# Reading a nanobody interface with a helix-turn-helix regulator

The target is a helix-turn-helix transcriptional regulator from Sphingomonadales, possibly just one domain of it: MRNGTYAPATLTHREIEILAMIANGLSAKEAAQSIGIAPRTVERHVENVRMKMRARNRVHMVTCAVGQGMLTVEPAGHAIAIEQMQQELDFH

The starting binder is a nanobody (VHH): QVQLQESGGGLVQAGGSLRLSCAASGSISSKNTMTWYRQAPGKQREWVATMINGVIIVYASSVEGRFTLSRDNAKNTVYLQMNSLKPEDTAVYYCNLRQNYGQYWGQGTQVTVSS

Predicted complex (target, then binder):
């Protein structure tokens, strides 16, 4: 059997939330307000997600996420995020 | 300033369903994030599902397809519909609200799934 499987990068819970908001068209400022963090922190998370997805830009990042099953797009254009990986997430 | 009240927990047989409610009162922004967590005795708190701005939804893979988030805008209430319940879903379920650099927790509601 061919084993070309590359273990996908695991997004943190915060990164999945940010990905979901960006995929649904929120700006970094809007995302920051929604979860109570600074816009610059949101931008850092977006860059981390892009790097983990090995994406060239935000548009490609969303496409990669859909292809990996991290996002499901509904007919109305809404994206629903699914945390695919690790259990035992540390929430503080 | 913000108070959260969970309800809808109880005892149910495996394969059954429950609907949890998280009602928020006080100064609620339309830009908020409501999250369900759960904690079984002796285990770390586990994230379950998140609703952002009342429309953007994220599920943990362990509950995807079985649990559904929804909301009632008029009542500032988020619901967690839990179907196909398993003994492993037994836990105290907590709701959490984040807005305006603040975070608030409810007191929790017990869900017990018997085999």
């Amino acid at each position: 059997m061919r084993n070309g499987t590359y273990a996908p990068a695991t997004l943190t819970h915060r990164e999945i939330e940010i990905l979901a908001m960006i995929a649904n068209g929120l700006s970094a400022k809007e995302a920051a307000q929604s979860i109570g963090i600074a816009p610059r922190t949101v931008e850092r998370h977006v860059e981390n997600v892009r790097m983990k997805m090995r994406a060239r830009n935000r548009v490609h990042m969303v496409t990669c996420a859909v292809g990996q099953g991290m996002l499901t797009v509904e007919p109305a254009g809404h994206a629903i995020a699914i945390e695919q990986m690790q259990q035992e997430l540390d929430f503080h | 300033q913000v108070q959260l009240q969970e309800s809808g927990g109880g005892l149910v047989q495996a394969g059954g369903s429950l609907r949890l409610s998280c009602a928020a009162s006080g100064s609620i922004s339309s830009k908020n994030t409501m999250t369900w967590y759960r904690q079984a005795p002796g285990k770390q708190r586990e994230w379950v599902a998140t609703m952002i701005n009342g429309v953007i939804i994220v599920y943990a893979s362990s509950v995807e397809g079985r649990f559904t988030l929804s909301r009632d805008n008029a009542k500032n209430t988020v619901y967690l519909q839990m179907n196909s319940l398993k003994p492993e879903d037994t836990a105290v379920y907590y709701c959490n609200l984040r807005q305006n650099y603040g975070q608030y927790w409810g007191q929790g509601t017990q869900v017990t799934v018997s085999s």

The site includes a helical face of the target, running from H13 to N24, a nearby helix end and loop at A32 to I37, and a strand and loop at H78 to M85. Numbering is sequential along each chain and follows no antibody scheme.

All structures and outcomes here are computed, and none comes from a lab measurement. Each step makes substitutions in the parent, the best binder so far, and is compared with it.

## CDR2 and CDR3

Step 1. Should we worry that I57->L/N100->T will damage binding?

Result: No, predicted binding is about the same, and the parent stays.

In CDR2, L57 rests against target I80 as isoleucine does, and keeps the backbone hydrogen bond to target A81. In CDR3, N100 has no consistent partner, and threonine only grazes target Q33 and G36.

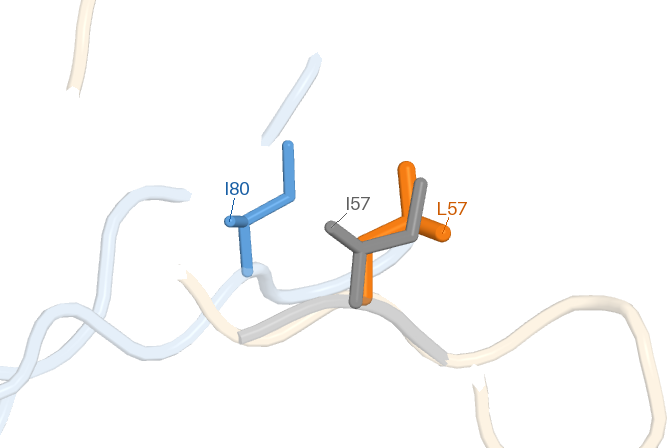
I57->L beside target I80, with the old side chain in gray, the new one in orange and target residues in blue. Only one of the repeated predictions is pictured each time, with dashes for its possible hydrogen bonds; a bond that most other predictions lack is treated as absent in the text.

Step 2. Would the I56->D variant bind more weakly than the parent, or more strongly?

Result: Far more weakly, the prediction says, so it is dropped.

I56 of CDR2 nestles among target A20, M21, N24 and L26, a mostly nonpolar patch. With aspartate, the binder cannot be placed reliably. Burying a charge there probably costs its hydration while giving up the hydrophobic contact.

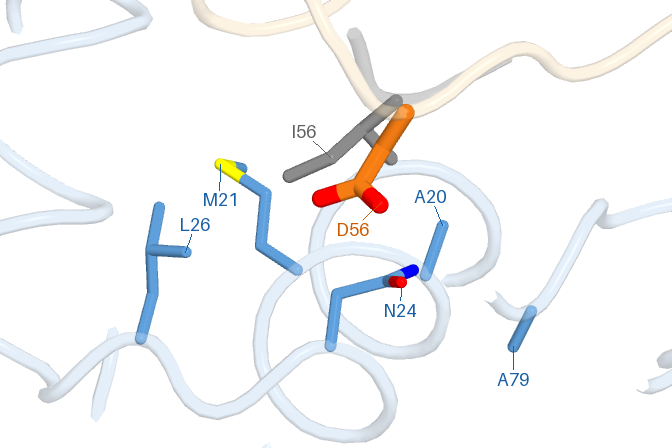
I56->D overlaid on the parent's pose, with target A20, M21, N24, L26 and A79.

Step 3. What does R98->Y do to complex formation?

Result: The complex is predicted to be favored, and this variant becomes the parent.

R98 of CDR3 sits near target R14, a like charge. Tyrosine removes that pairing and lies against target S34, I35 and G36, and both effects plausibly help. The pose also shifts: binder W47 and T50 gain hydrogen bonds to target H13 and E17, respectively, while binder I57 and Y59 loosen their hold on target I80 and I82.

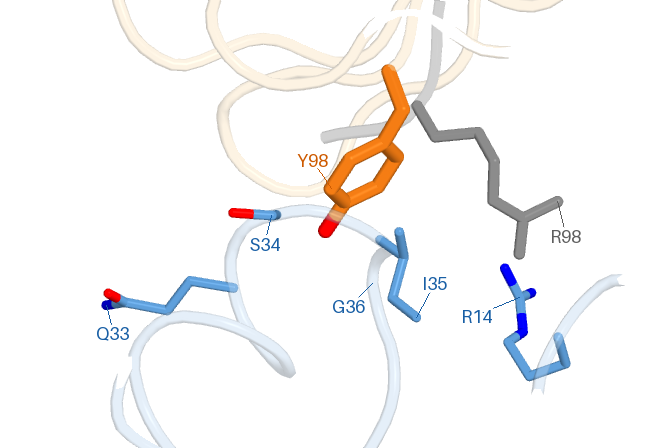
R98->Y with target R14, Q33, S34, I35 and G36.

## CDR1 and CDR2 against the helices

Step 4. Is the I56->G/I57->P variant a tighter or a looser binder than the parent?

Result: Much looser in the prediction, and it is set aside.

No dependable binding arrangement emerges. Glycine removes the side chain that fills the target's A20, M21, N24 and L26 patch. I57 only skims target I80 to I82 in this parent, but proline constrains the backbone and lacks an amide hydrogen for strand pairing. Either substitution could be responsible.

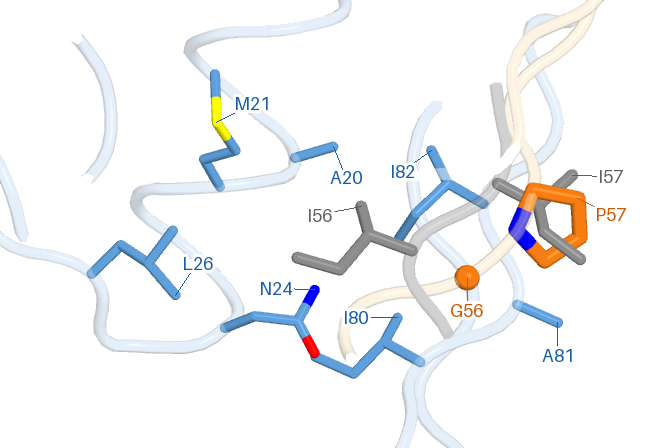
I56->G/I57->P overlaid on the parent's pose, with target A20, M21, N24, L26, I80, A81 and I82.

Step 5. Suppose T33->D is introduced. What happens to binding?

Result: It is expected to weaken sharply, so T33 stays.

This CDR1 threonine hydrogen bonds to the backbone of target S34. With aspartate, the docking becomes uncertain. A hydroxyl can donate a hydrogen bond to a backbone carbonyl and a carboxylate cannot, which may be the problem.

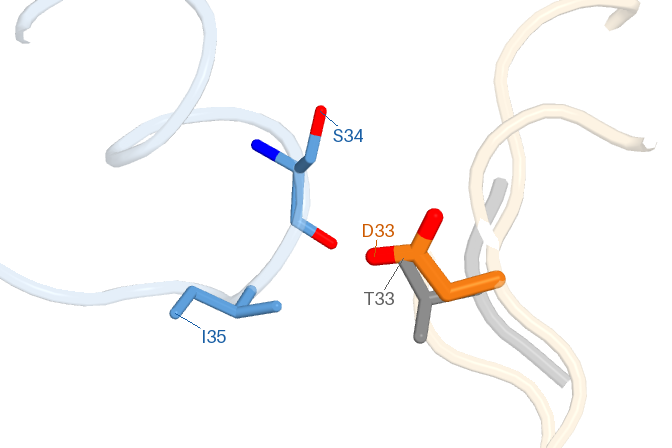
T33->D overlaid on the parent's pose, with target S34 and I35.

Step 6. Is there reason to fear for binding with I52->M/I56->F?

Result: Yes, predicted binding is far worse, and the parent is kept.

Binder I52 leans on target M21, which also borders the patch holding I56. Both replacements are hydrophobic, yet the variant finds no convincing placement. Shape may matter as well as greasiness here, though the two substitutions cannot be judged separately.

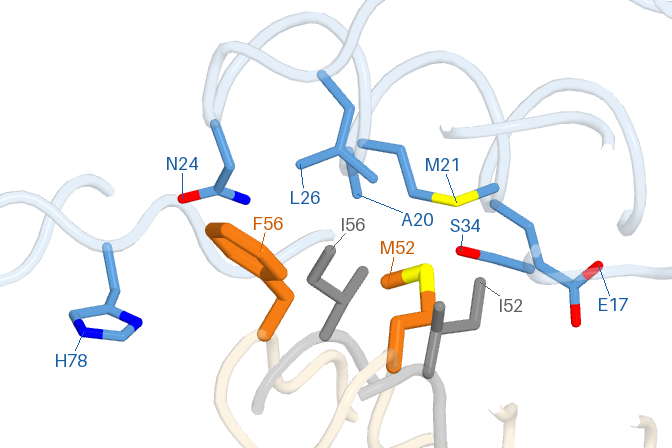
I52->M/I56->F with target E17, A20, M21, N24, L26, S34 and H78.

## Along the target's strand

Step 7. Would I57->L alone make binding weaker or stronger?

Result: Probably neither; the computed outcome is roughly equal, and I57 stays.

The parent's isoleucine only brushes target I80, A81 and I82. Leucine settles against I80 and restores the backbone hydrogen bond to A81, but the closer contact brings no overall gain.

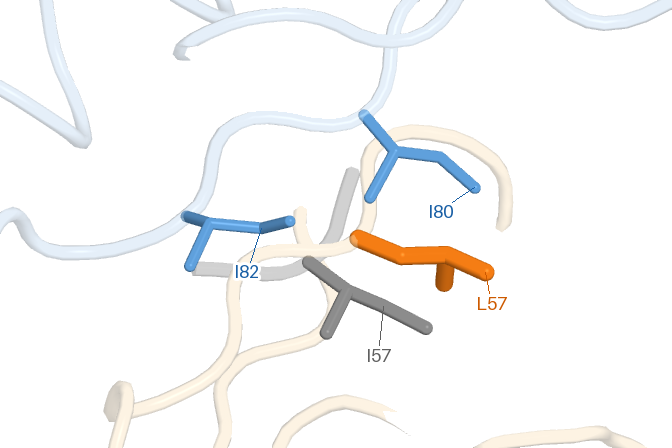
I57->L with target I80 and I82.

Step 8. How does Y59->V affect complex formation?

Result: The complex is predicted to be disfavored, so valine is not kept.

Y59 of CDR2 makes only light contact with target I82 and E83, whereas V59 forms backbone hydrogen bonds with target A81 and E83. Those contacts do not explain the decline. The larger side chain may help support the binder's own structure.

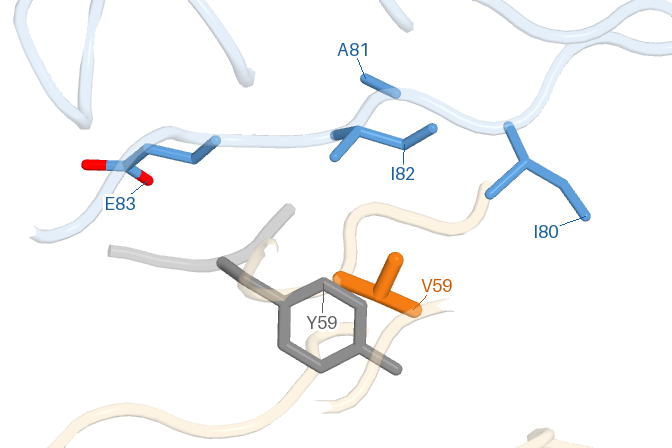
Y59->V with target I80, A81, I82 and E83.

Step 9. Relative to the parent, is I57->L/Y101->F tighter or looser?

Result: Neither; predicted affinity is about level, and the parent stands.

L57 again meets target I80 and pairs with the backbone of A81, and binder V55 picks up contact with target H78. Position 101 in CDR3 has no lasting target contact with either ring, so its hydroxyl appears dispensable in this pose.

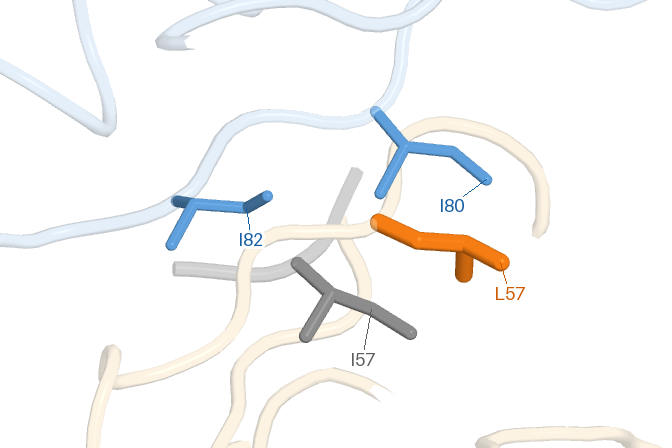
I57->L, one of this step's substitutions, with target I80 and I82.

Step 10. If Y59->R goes into the binder, what becomes of binding?

Result: Little change is expected, and Y59 is retained.

Arginine skims target I80 through E83, much as tyrosine skims I82 and E83. An aromatic ring is apparently not essential, and arginine's long chain may supply bulk that valine lacks.

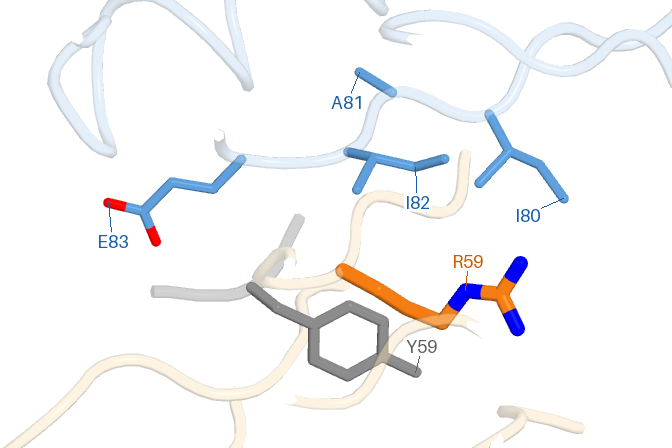
Y59->R with target I80, A81, I82 and E83.

Step 11. Should Y59->N raise concern about binding?

Result: Yes, binding is predicted to worsen, and the variant is dropped.

Tyrosine's light contact with target I82 and E83 gives way to an uncertain docking. Alongside valine and arginine, this suggests that side chain length matters more than polarity at position 59.

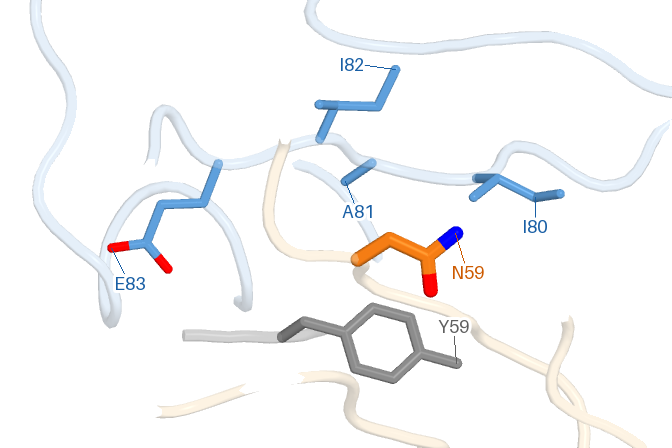
Y59->N with target I80, A81, I82 and E83.

## The CDR1 and CDR2 edges

Step 12. Would K31->I/V55->Y bind more weakly or more strongly than the parent?

Result: More strongly, by prediction, and both substitutions carry forward.

K31 of CDR1 has no stable contact in the parent, while isoleucine lies against target Q33. In CDR2, V55 just reaches target A79 and I80, while the larger tyrosine meets target N24. The pose shifts, bringing binder T33 against target I35. Added contact at the rim is a plausible cause, but neither substitution can take the credit alone.

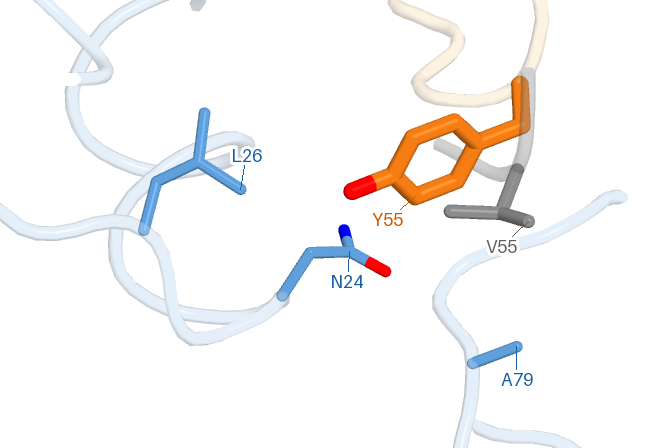
V55->Y, one of this step's substitutions, with target N24, L26 and A79.

## Around the target's S34 to I37 segment

Step 13. What is the effect of I57->L/Y98->M on complex formation?

Result: The complex is predicted to be strongly disfavored, so the parent stays.

In the parent, Y98 covers target S34, I35 and G36, and I57 grazes target I80. The variant has no reliable placement. Since I57->L was tolerated earlier, suspicion falls on methionine.

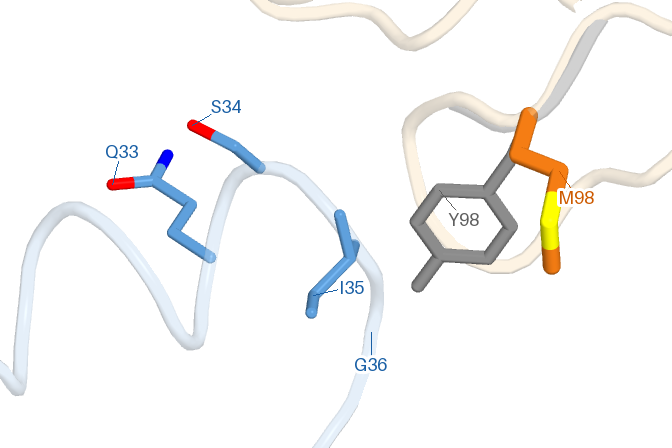
Y98->M, one of this step's substitutions, overlaid on the parent's pose with target Q33, S34, I35 and G36.

Step 14. Is Y98->M on its own tighter or looser than the parent?

Result: Far looser in the model, and it is not adopted.

The docking is again uncertain, so this substitution suffices for the loss. In this parent, a flexible methionine seems unable to replace the ring lying against target S34 to G36.

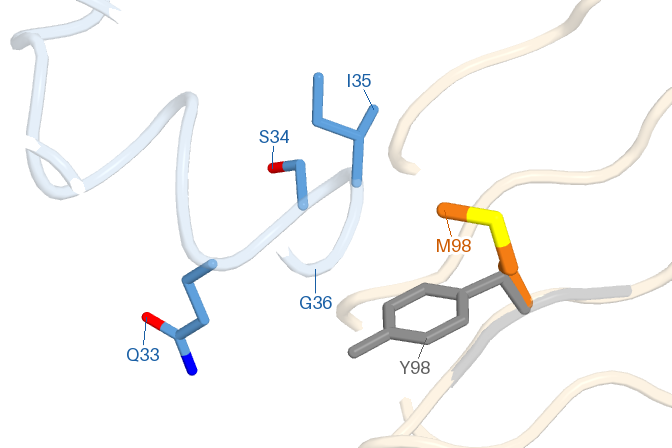
Y98->M overlaid on the parent's pose, with target Q33, S34, I35 and G36.

Step 15. Suppose the binder takes I52->P/Y98->R. How does binding respond?

Result: It is predicted to fall steeply, and the parent is unchanged.

No credible arrangement is found. Proline replaces the isoleucine touching target M21 and may distort CDR2, while arginine returns the positive charge that previously sat near target R14. Their separate effects are unknown.

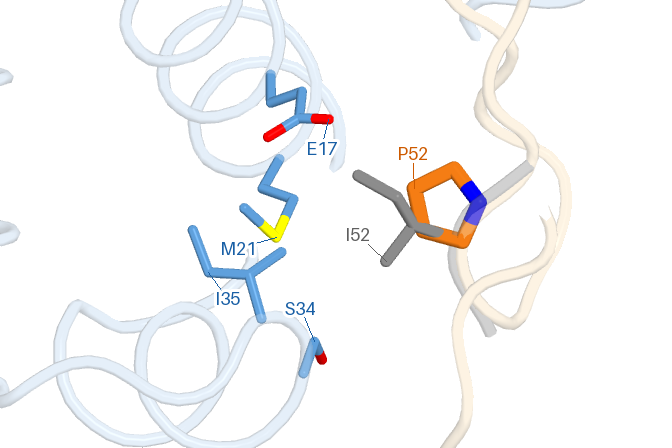
I52->P, one of this step's substitutions, overlaid on the parent's pose with target E17, M21, S34 and I35.

Step 16. Should we worry about binding with Y98->M/Q103->E?

Result: No, binding is predicted to improve, and this variant becomes the parent.

M98 contacts target I35 and G36, giving up tyrosine's contact with S34, and binder Y101 now lies against target G36 and I37. Since Y98->M alone fares so poorly on the same parent, Q103->E makes the difference in this pairing. Yet neither Q103 nor E103 holds a steady target contact, so the reason is unclear. Glutamate might reshape CDR3 or improve the charge balance, and it is never tried alone.

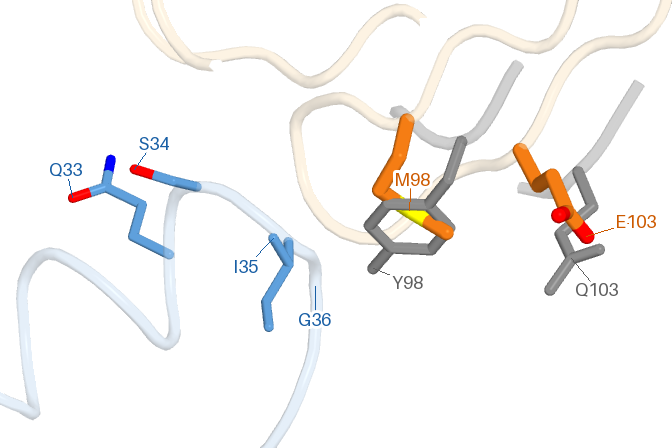
Y98->M/Q103->E with target Q33, S34, I35 and G36.

## CDR2 beside H78 to E83

Step 17. Would Y55->F/Y59->G weaken binding or strengthen it?

Result: Weaken it, according to the prediction, so both tyrosines stay.

F55 keeps the contact with target N24 but loses the one with H78. In this parent, Y59 rests on target I80 and forms backbone hydrogen bonds with A81 and E83, whereas glycine only brushes I82 and E83. That fits the earlier results for short residues at 59, although F55 may contribute.

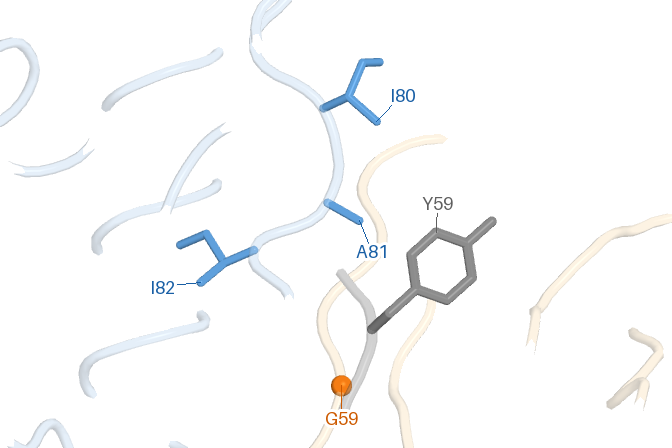
Y59->G, one of this step's substitutions, with target I80, A81 and I82.

Step 18. What does I57->L do to complex formation in this parent?

Result: It is predicted to leave the complex essentially unaffected, and I57 stays.

Both residues touch target I80 and make the backbone hydrogen bond to A81. The strand seems indifferent to which isomer supplies these contacts.

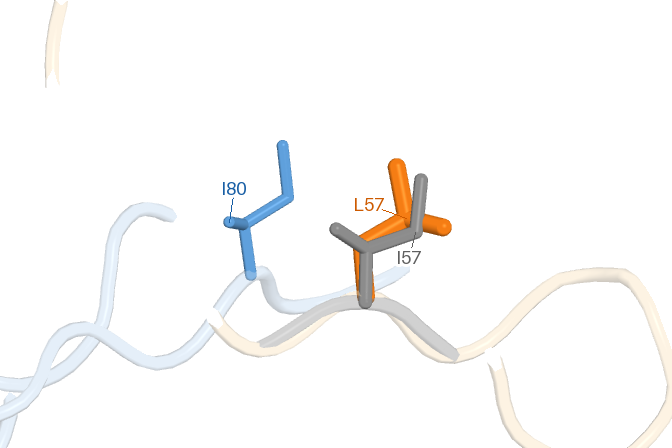
I57->L with target I80.

## What the target wants

The best design comes from step 16 and carries K31->I/V55->Y/R98->M/Q103->E relative to the start. It is predicted to bind far better than the starting nanobody, with a confidently modelled interface.

Its sequence is: QVQLQESGGGLVQAGGSLRLSCAASGSISSINTMTWYRQAPGKQREWVATMINGYIIVYASSVEGRFTLSRDNAKNTVYLQMNSLKPEDTAVYYCNLMQNYGEYWGQGTQVTVSS

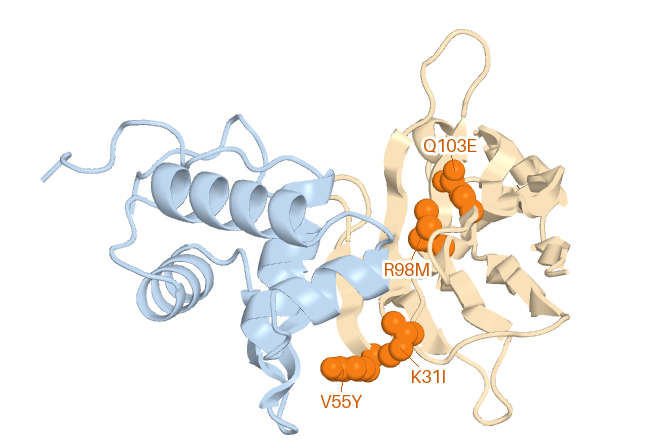
The final complex, with the target in pale blue, the binder in pale orange and side chains that differ from the start as orange spheres.

On the helical face, the predictions favor a branched hydrophobic I56 among target A20, M21, N24 and L26, with binder I52 against E17 and M21. Polar groups surround these contacts: binder T33 and N53 hydrogen bond to target S34, W47 to H13, and T50 to H13 and E17. At the rim, binder I31 and Y55 are favored as a pair.

Along the strand, the modelled binder pairs its backbone with target A81 and E83. Position 57 accepts isoleucine or leucine, and position 59 prefers a long side chain, with tyrosine and arginine comparable where tested. Against target I35 and G36, position 98 favors an uncharged, bulky residue: tyrosine, or methionine when accompanied by E103.

The predictions argue against aspartate at 33 or 56, short residues at 59, positive charge at 98 near target R14, and M98 with Q103. Proline at 52 or 57, methionine at 52, and glycine or phenylalanine at 56 also deserve caution, though each appears only alongside another substitution.